Scientist: The target is a bacterial Fe(2+)-trafficking protein: MAVRIIRCAKLGRELPAIDPDTPKGNQALKVALLIGGREMQTRVRDTVSAEAWDMWTDHMRMVMNEFRLDPMSDEANRILRHYMQEFFFGGEAAIPNYVPPAPGQAPPGPGQAPPAPKQ

The starting design is a 67-residue minibinder: SMADFAKALVRRFLADDGYSIPDLKRVARSVYIFLGSSDVSEDDYNEIFSLANRLFDRVVALEARAA

Here is the predicted structure of the unmutated complex.
């Protein structure tokens, strides 16, 4: 098992990359692919440390719980893609074709109202 | 348990050839997300990961055919 060291885009340090030859690393890169496509998978593989990915999974769980997202919905995928890009890359992707979702659009769950804006 | 639910869900989707690529992707994404954010036994992790990989391979095959 080779431990590849990369400069982590999230943490700004040289850290071990995600290892695609382990079940957990393979699973992580498939999540990146399914949320953000091939471009996101490549960015994550090349520039996101395993440590930063673990931080993302905690963050993603909080986002899903706070917004009561249905992980089976297309809306949830668009929201998770946005937060993944923001979490790792600061909201402005280095990839020229990144298109951010509309601001303030989180889908309400059944029986839930979205957070009310302040006046 | 959530592990048993994930296994049953993937097995249902694998048993039926009629699901669309978007539906298969949603299930695969949800199951891989569950694996990364849940505290499951090593045996459950390996079983669910194997099932999810079969679903993922079907998506890849269907996308190649549609291309």
């Amino acid at each position: 098992m080779a431990v590849r060291i990369i400069r982590c885009a999230k943490l700004g340090r040289e850290l071990p990359a995600i290892d695609p030859d382990t079940p957990k690393g393979n699973q992580a890169l498939k999540v990146a692919l399914l949320i953000g496509g091939r471009e996101m998978q490549t960015r994550v593989r090349d520039t996101v440390s395993a440590e930063a990915w673990d931080m993302w999974t905690d963050h993603m769980r909080m986002v899903m719980n706070e917004f009561r997202l249905d992980p089976m919905s297309d809306e949830a995928n668009r929201i998770l893609r946005h937060y993944m890009q923001e979490f790792f890359f600061g909201g402005e992707a280095a990839i020229p074709n990144y298109v951010p979702p509309a601001p303030g659009q989180a889908p309400p769950g059944p029986g839930q109202a979205p957070p009310a804006p302040k006046q | 348990s959530m592990a048993d639910f994930a296994k049953a869900l993937v097995r249902r989707f694998l048993a039926d050839d009629g699901y669309s690529i978007p539906d298969l992707k949603r299930v695969a994404r949800s199951v891989y997300i569950f694996l990364g954010s849940s505290d499951v036994s090593e045996d459950d992790y390996n079983e669910i990961f194997s099932l999810a990989n079969r679903l993922f391979d079907r998506v890849v095959a269907l996308e190649a055919r549609a291309a």

Where do they meet?

Colleague: Binder helix 2 lies against a hydrophobic patch formed by target V31, L34, I35, M60 and M64, and reaches target P71 through D74. Helix 3 follows the target helix carrying P23, N26, Q27 and K30. All structures and outcomes here are computed, and none is measured.

Scientist: What does R26W do in binder helix 2? The arginine touches target M72 and forms a salt bridge with target D74.

Colleague: The variant is predicted to bind far worse, with no reliable pose. Losing the charge pair may matter, as may the bulky ring.

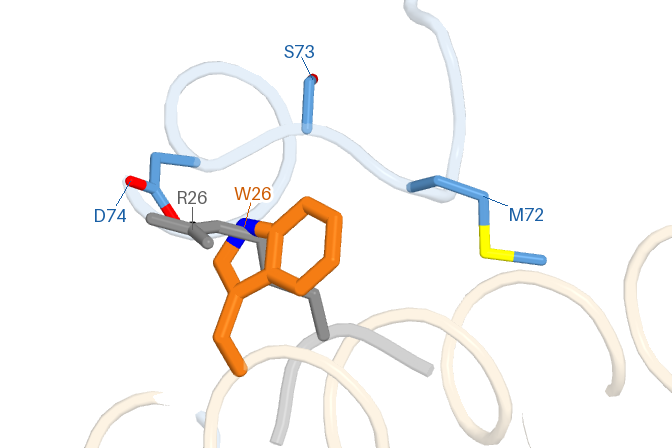
R26W near target M72, S73 and D74, with the old side chain gray, the new one orange and target residues blue. Here and below, any dashes link polar atoms that lie close in one sampled model; the description keeps to bonds found in a majority of the models.

Scientist: And Y32D? This helix 2 tyrosine rests against target Q27, K30 and L34, and its backbone hydrogen-bonds to that glutamine.

Colleague: Predicted binding is much worse, and the binder's placement becomes uncertain. A short, charged aspartate probably cannot cover the surface that the ring does.

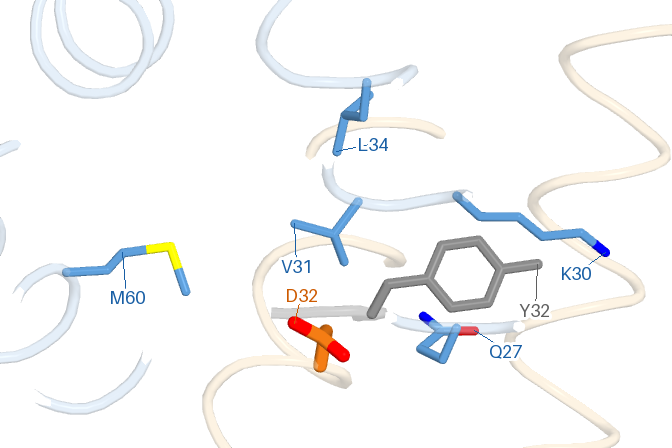
Y32D beside target Q27, K30, V31 and L34.

Scientist: Helix 3 takes Y45F and V60E. Y45 touches target P23 and K24 and hydrogen-bonds to the proline's backbone, while V60 has no steady contact.

Colleague: This is predicted to bind better and becomes the parent, the design on which variants are built. F45 touches target P23, K24 and Q27; binder E60 has no steady partner. A nonpolar ring may suit this spot, but the two effects are not separated here.

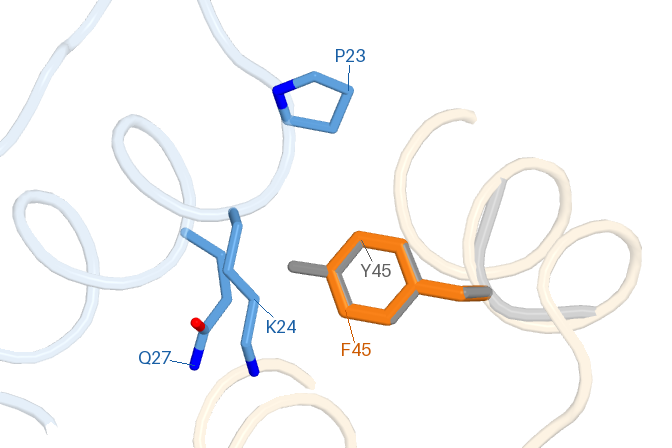
Y45F near target P23, K24 and Q27, with the old binder laid onto the new pose.

Scientist: What about F13M with Y32D? F13, in helix 1, touches target P114, and Y32 still covers target Q27, K30 and L34.

Colleague: The pair is predicted to bind far worse, without a dependable pose. Y32D does that alone, so this says little about F13M.

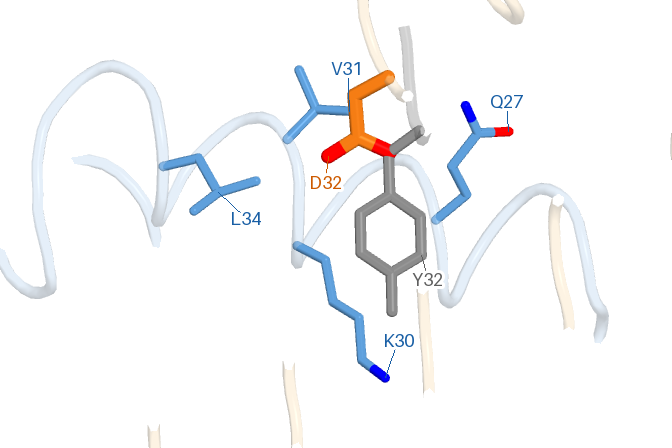
Y32D among target Q27, K30, V31 and L34.

Scientist: F49L replaces a helix 3 ring lying against target P23, N26 and Q27. How does it fare?

Colleague: Better binding is predicted, so it joins the parent. Leucine keeps those neighbours, and binder N53 gains a hydrogen bond to target N26, though binder R29 leaves target I35. The smaller side chain may let helix 3 settle more comfortably.

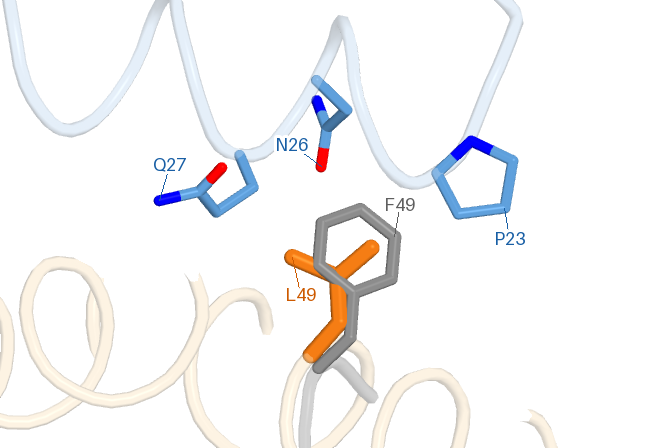
F49L against target P23, N26 and Q27.

Scientist: And I33F in helix 2, where isoleucine meets target I35, M60 and M64?

Colleague: That variant is predicted to bind much worse. The ring touches target V31, I35, P71 and L80, abandoning the methionines, and binder Y32 loses its packing against target Q27. Phenylalanine is probably too large for the isoleucine's place.

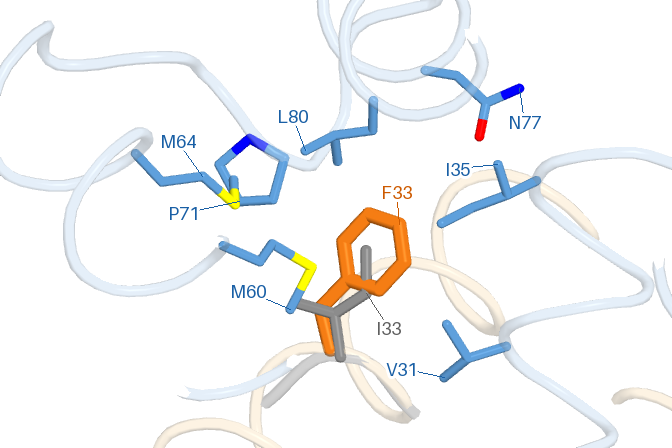
I33F amid target V31, I35, M60, M64, P71 and L80.

Scientist: Take R29W with S30M, also in helix 2. R29 touches target L34 and hydrogen-bonds to target N77 and the backbone of target P71 and S73. S30 touches target P71 and M72 and bonds to the backbone of target G111.

Colleague: Modelled binding is far worse, and the pose shifts. W29 touches target L34, I35 and L80, keeping only its hydrogen bond to target P71. M30 retains the serine's packing without its bond. Added bulk at either position may displace the helix.

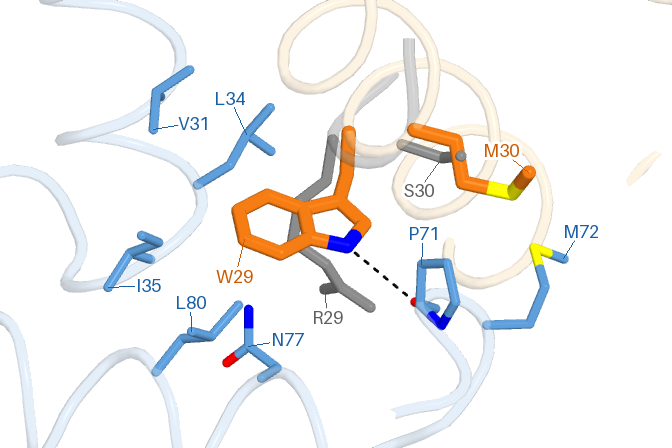
R29W and S30M near target L34, I35, P71, M72 and L80.

Scientist: What of A28L with S37T in that helix? A28 only grazes target L34, and S37 brushes target T57 and R61.

Colleague: Together they are predicted to bind better, and both carry forward. Their contacts stay light, with T37 also brushing target M60. Binder R29 regains target I35, while binder Y32 and F56 lose some packing. These contacts do not clearly explain the gain or single out either replacement.

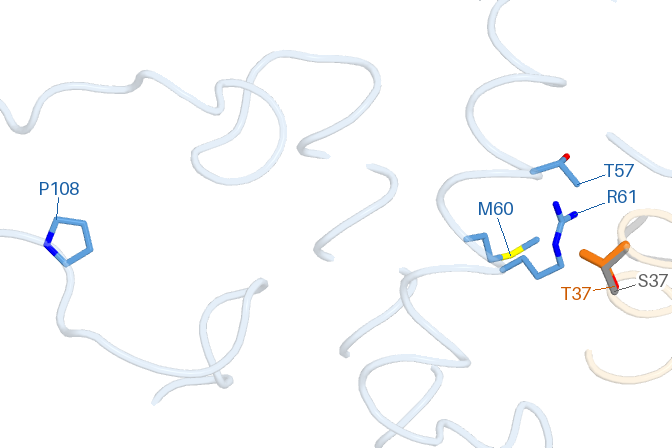
S37T beside target T57, M60 and R61.

Scientist: Suppose Y32F comes with I33S. Y32 lies on target K30 and L34, and I33 on target V31, I35, M60 and M64.

Colleague: The prediction is for worse binding. F32 keeps the tyrosine's contacts and adds packing on target Q27, but S33 scarcely reaches the patch. Lost hydrophobic contact there is the likelier cause, though it is not isolated.

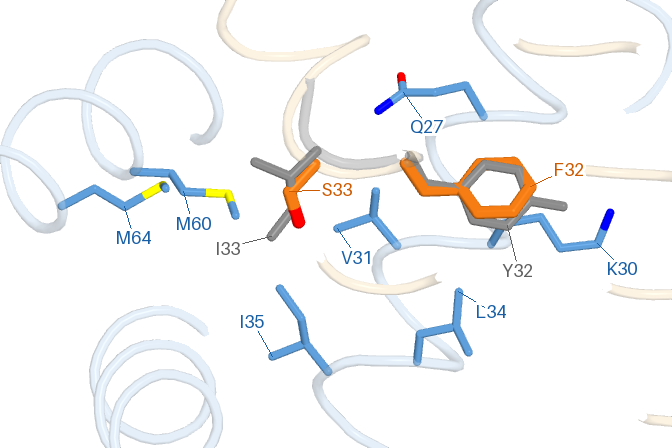
Y32F and I33S near target Q27, K30, V31, L34, I35, M60 and M64.

Scientist: And R29E with Y32M? In this parent, R29 touches target L34 and I35, keeps its hydrogen bonds and pairs with target D74. Y32 covers target K30 and L34.

Colleague: This variant is predicted to bind far worse. In a shifted pose, E29 keeps only target L34 and N77, while M32 touches target K30, V31 and L34. Repulsion from target D74 is plausible, but losing the ring may contribute.

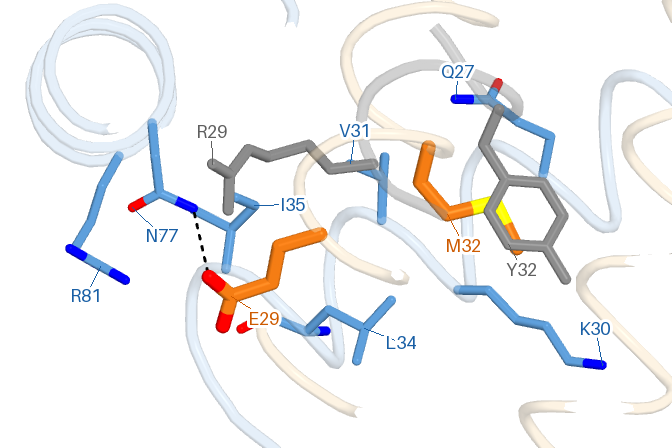
R29E and Y32M near target Q27, K30, V31, L34 and N77.

Scientist: In helix 3, N53 hydrogen-bonds to target N26 and K30. What does N53Y do?

Colleague: It makes predicted binding much worse. Tyrosine loses both bonds and merely skims target K30, suggesting that a large ring fits this polar spot poorly.

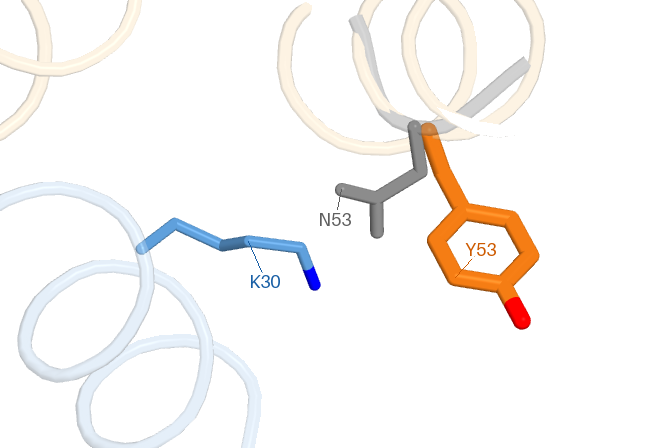
N53Y beside target K30, with the old binder laid onto the new pose.

Scientist: How about S30P with S38G? S30 sits against target P71 and M72, while S38, in a binder loop, has no lasting contact.

Colleague: The pair is predicted to bind worse. P30 keeps those neighbours, but binder R26 leaves target M72, and binder R29 loses target I35 and its bond to target P71. Proline may distort the helix, or glycine may loosen the loop.

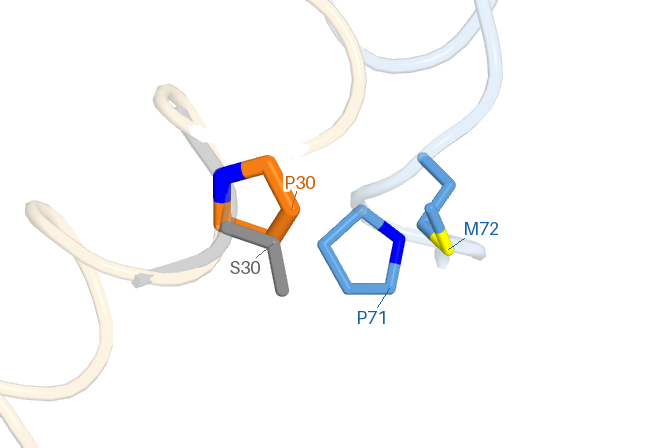
S30P against target P71 and M72.

Scientist: Consider N53H with F56H. N53 bonds to target N26 and K30, and F56, a turn further along, touches target K30 and L33.

Colleague: Much worse binding is expected. H53 bonds only to target N26, H56 touches target K30 and L34, and binder R29 and I33 lose contacts. A ring at binder position 53 may again disturb the fit, although either histidine could contribute.

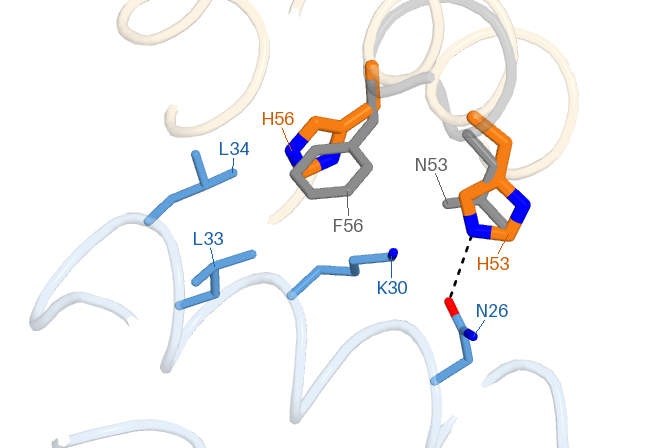
N53H and F56H near target N26, K30, L33 and L34.

Scientist: And F45Y with N53D? F45 touches target P23, K24 and Q27, and N53 has those same bonds.

Colleague: Predicted binding is about the same, so the parent stays. Y45 touches target P23 and bonds to target Q27. D53 bonds to target N26 and forms a salt bridge with target K30. Aspartate probably fits because it matches asparagine's size, though the replacements could offset each other.

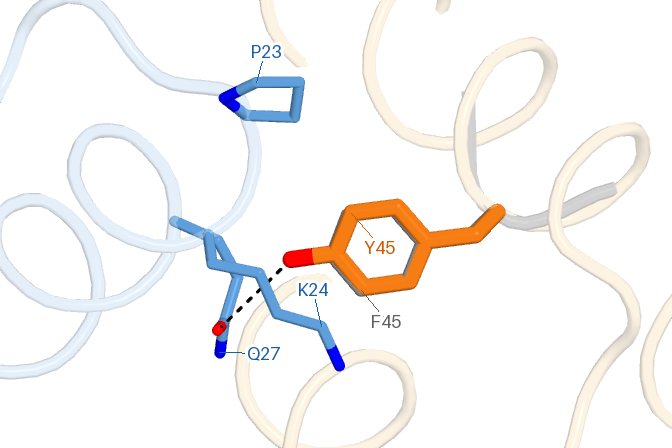
F45Y near target P23, K24 and Q27, with the old binder laid onto the new pose.

Scientist: What if F56S removes the ring from target K30 and L33?

Colleague: It is predicted to bind about as well and is not kept. Target K30 loses its bond to binder N53, but gains one to S56 and a salt bridge with binder E60. Those polar contacts may compensate for the ring.

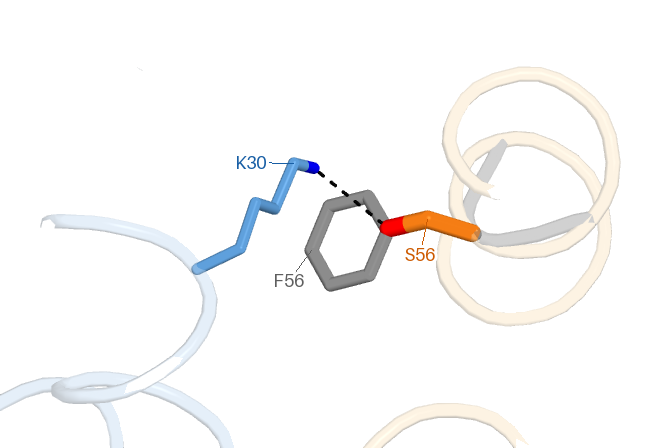
F56S beside target K30, with the old binder laid onto the new pose.

Scientist: What about R29T alone? The arginine reaches target L34, I35, P71, S73, D74 and N77.

Colleague: Modelled binding hardly changes, and the parent stands. Threonine only brushes target L34, I35, P71 and N77. The contacts do not explain this tolerance, but the arginine's network appears dispensable.

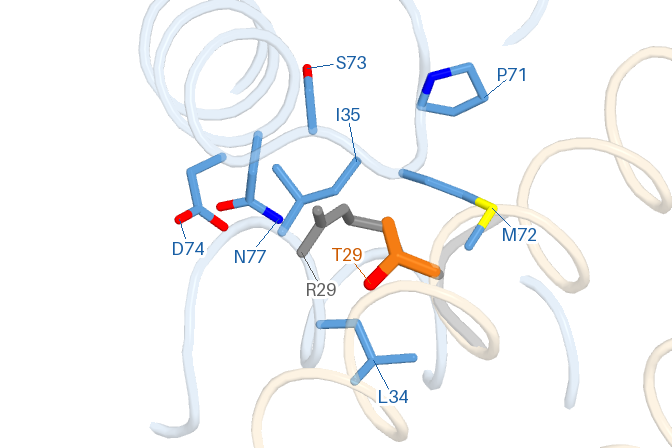
R29T near target L34, I35, P71, S73, D74 and N77.

Scientist: And R29E with L35F? R29 has that same network, and L35, in helix 2, touches target Q27.

Colleague: This one is predicted to bind far worse. E29 keeps target L34 and N77, F35 still touches target Q27, and binder I33 loses target I35. Since threonine is tolerated, negative charge near target D74 is a likelier cause than arginine's absence, though L35F may share responsibility.

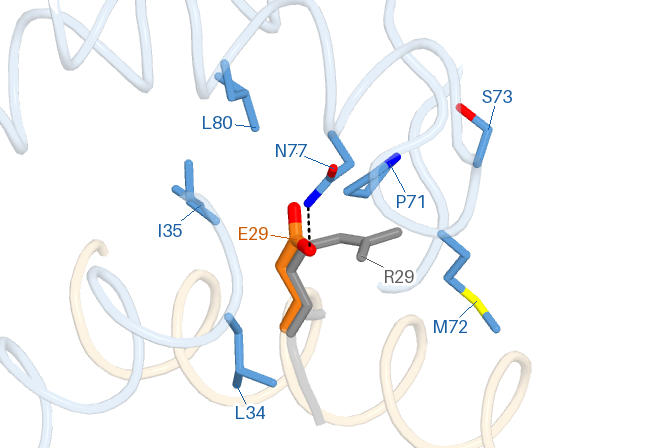
R29E near target L34, I35, P71, S73 and N77.

Scientist: K25E reverses a helix 2 charge where lysine lies against target L34. What happens?

Colleague: Expected binding is essentially unchanged, so the parent remains. E25 still touches target L34, probably through the carbon stretch that both side chains share.

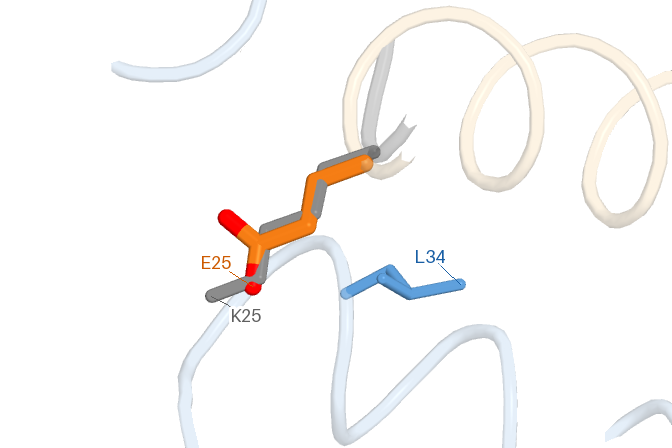
K25E against target L34.

Scientist: Which design ranks highest overall?

Colleague: The parent carrying A28L, S37T, Y45F, F49L and V60E, which has a confidently modelled interface and is predicted to bind far better than the start: SMADFAKALVRRFLADDGYSIPDLKRVLRSVYIFLGTSDVSEDDFNEILSLANRLFDRVEALEARAA

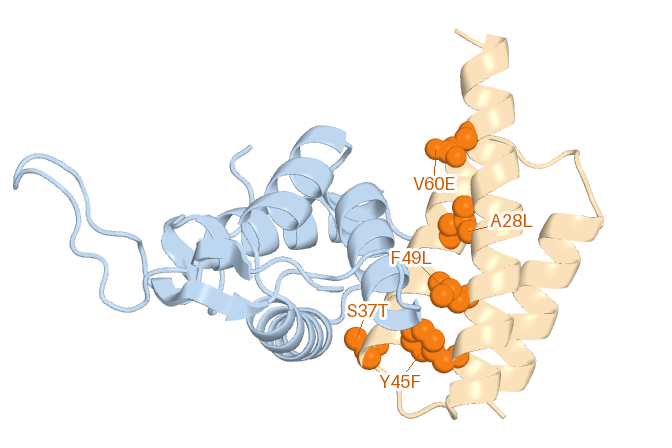
The final complex, with the target pale blue, the binder pale orange and side chains differing from the start as orange spheres.

Scientist: So what does this target want from a binder?

Colleague: In helix 2, the predictions favor a medium-sized hydrophobic I33 against target V31, I35, M60 and M64, an aromatic residue at 32 over target K30 and L34, and R26 beside target M72 and D74. Binder L28 and T37 are favored as a pair. In helix 3, they favor L49 against target P23 and Q27, F45 as introduced alongside E60, and a small polar residue at 53 facing target N26 and K30.

The binder tolerates glutamate at 25, threonine at 29 and serine at 56. The predictions argue against tryptophan at 26, aspartate at 32 and large rings at 33 or 53. On evidence from paired replacements only, they also disfavor glutamate or tryptophan at 29, proline at 30 and serine at 33.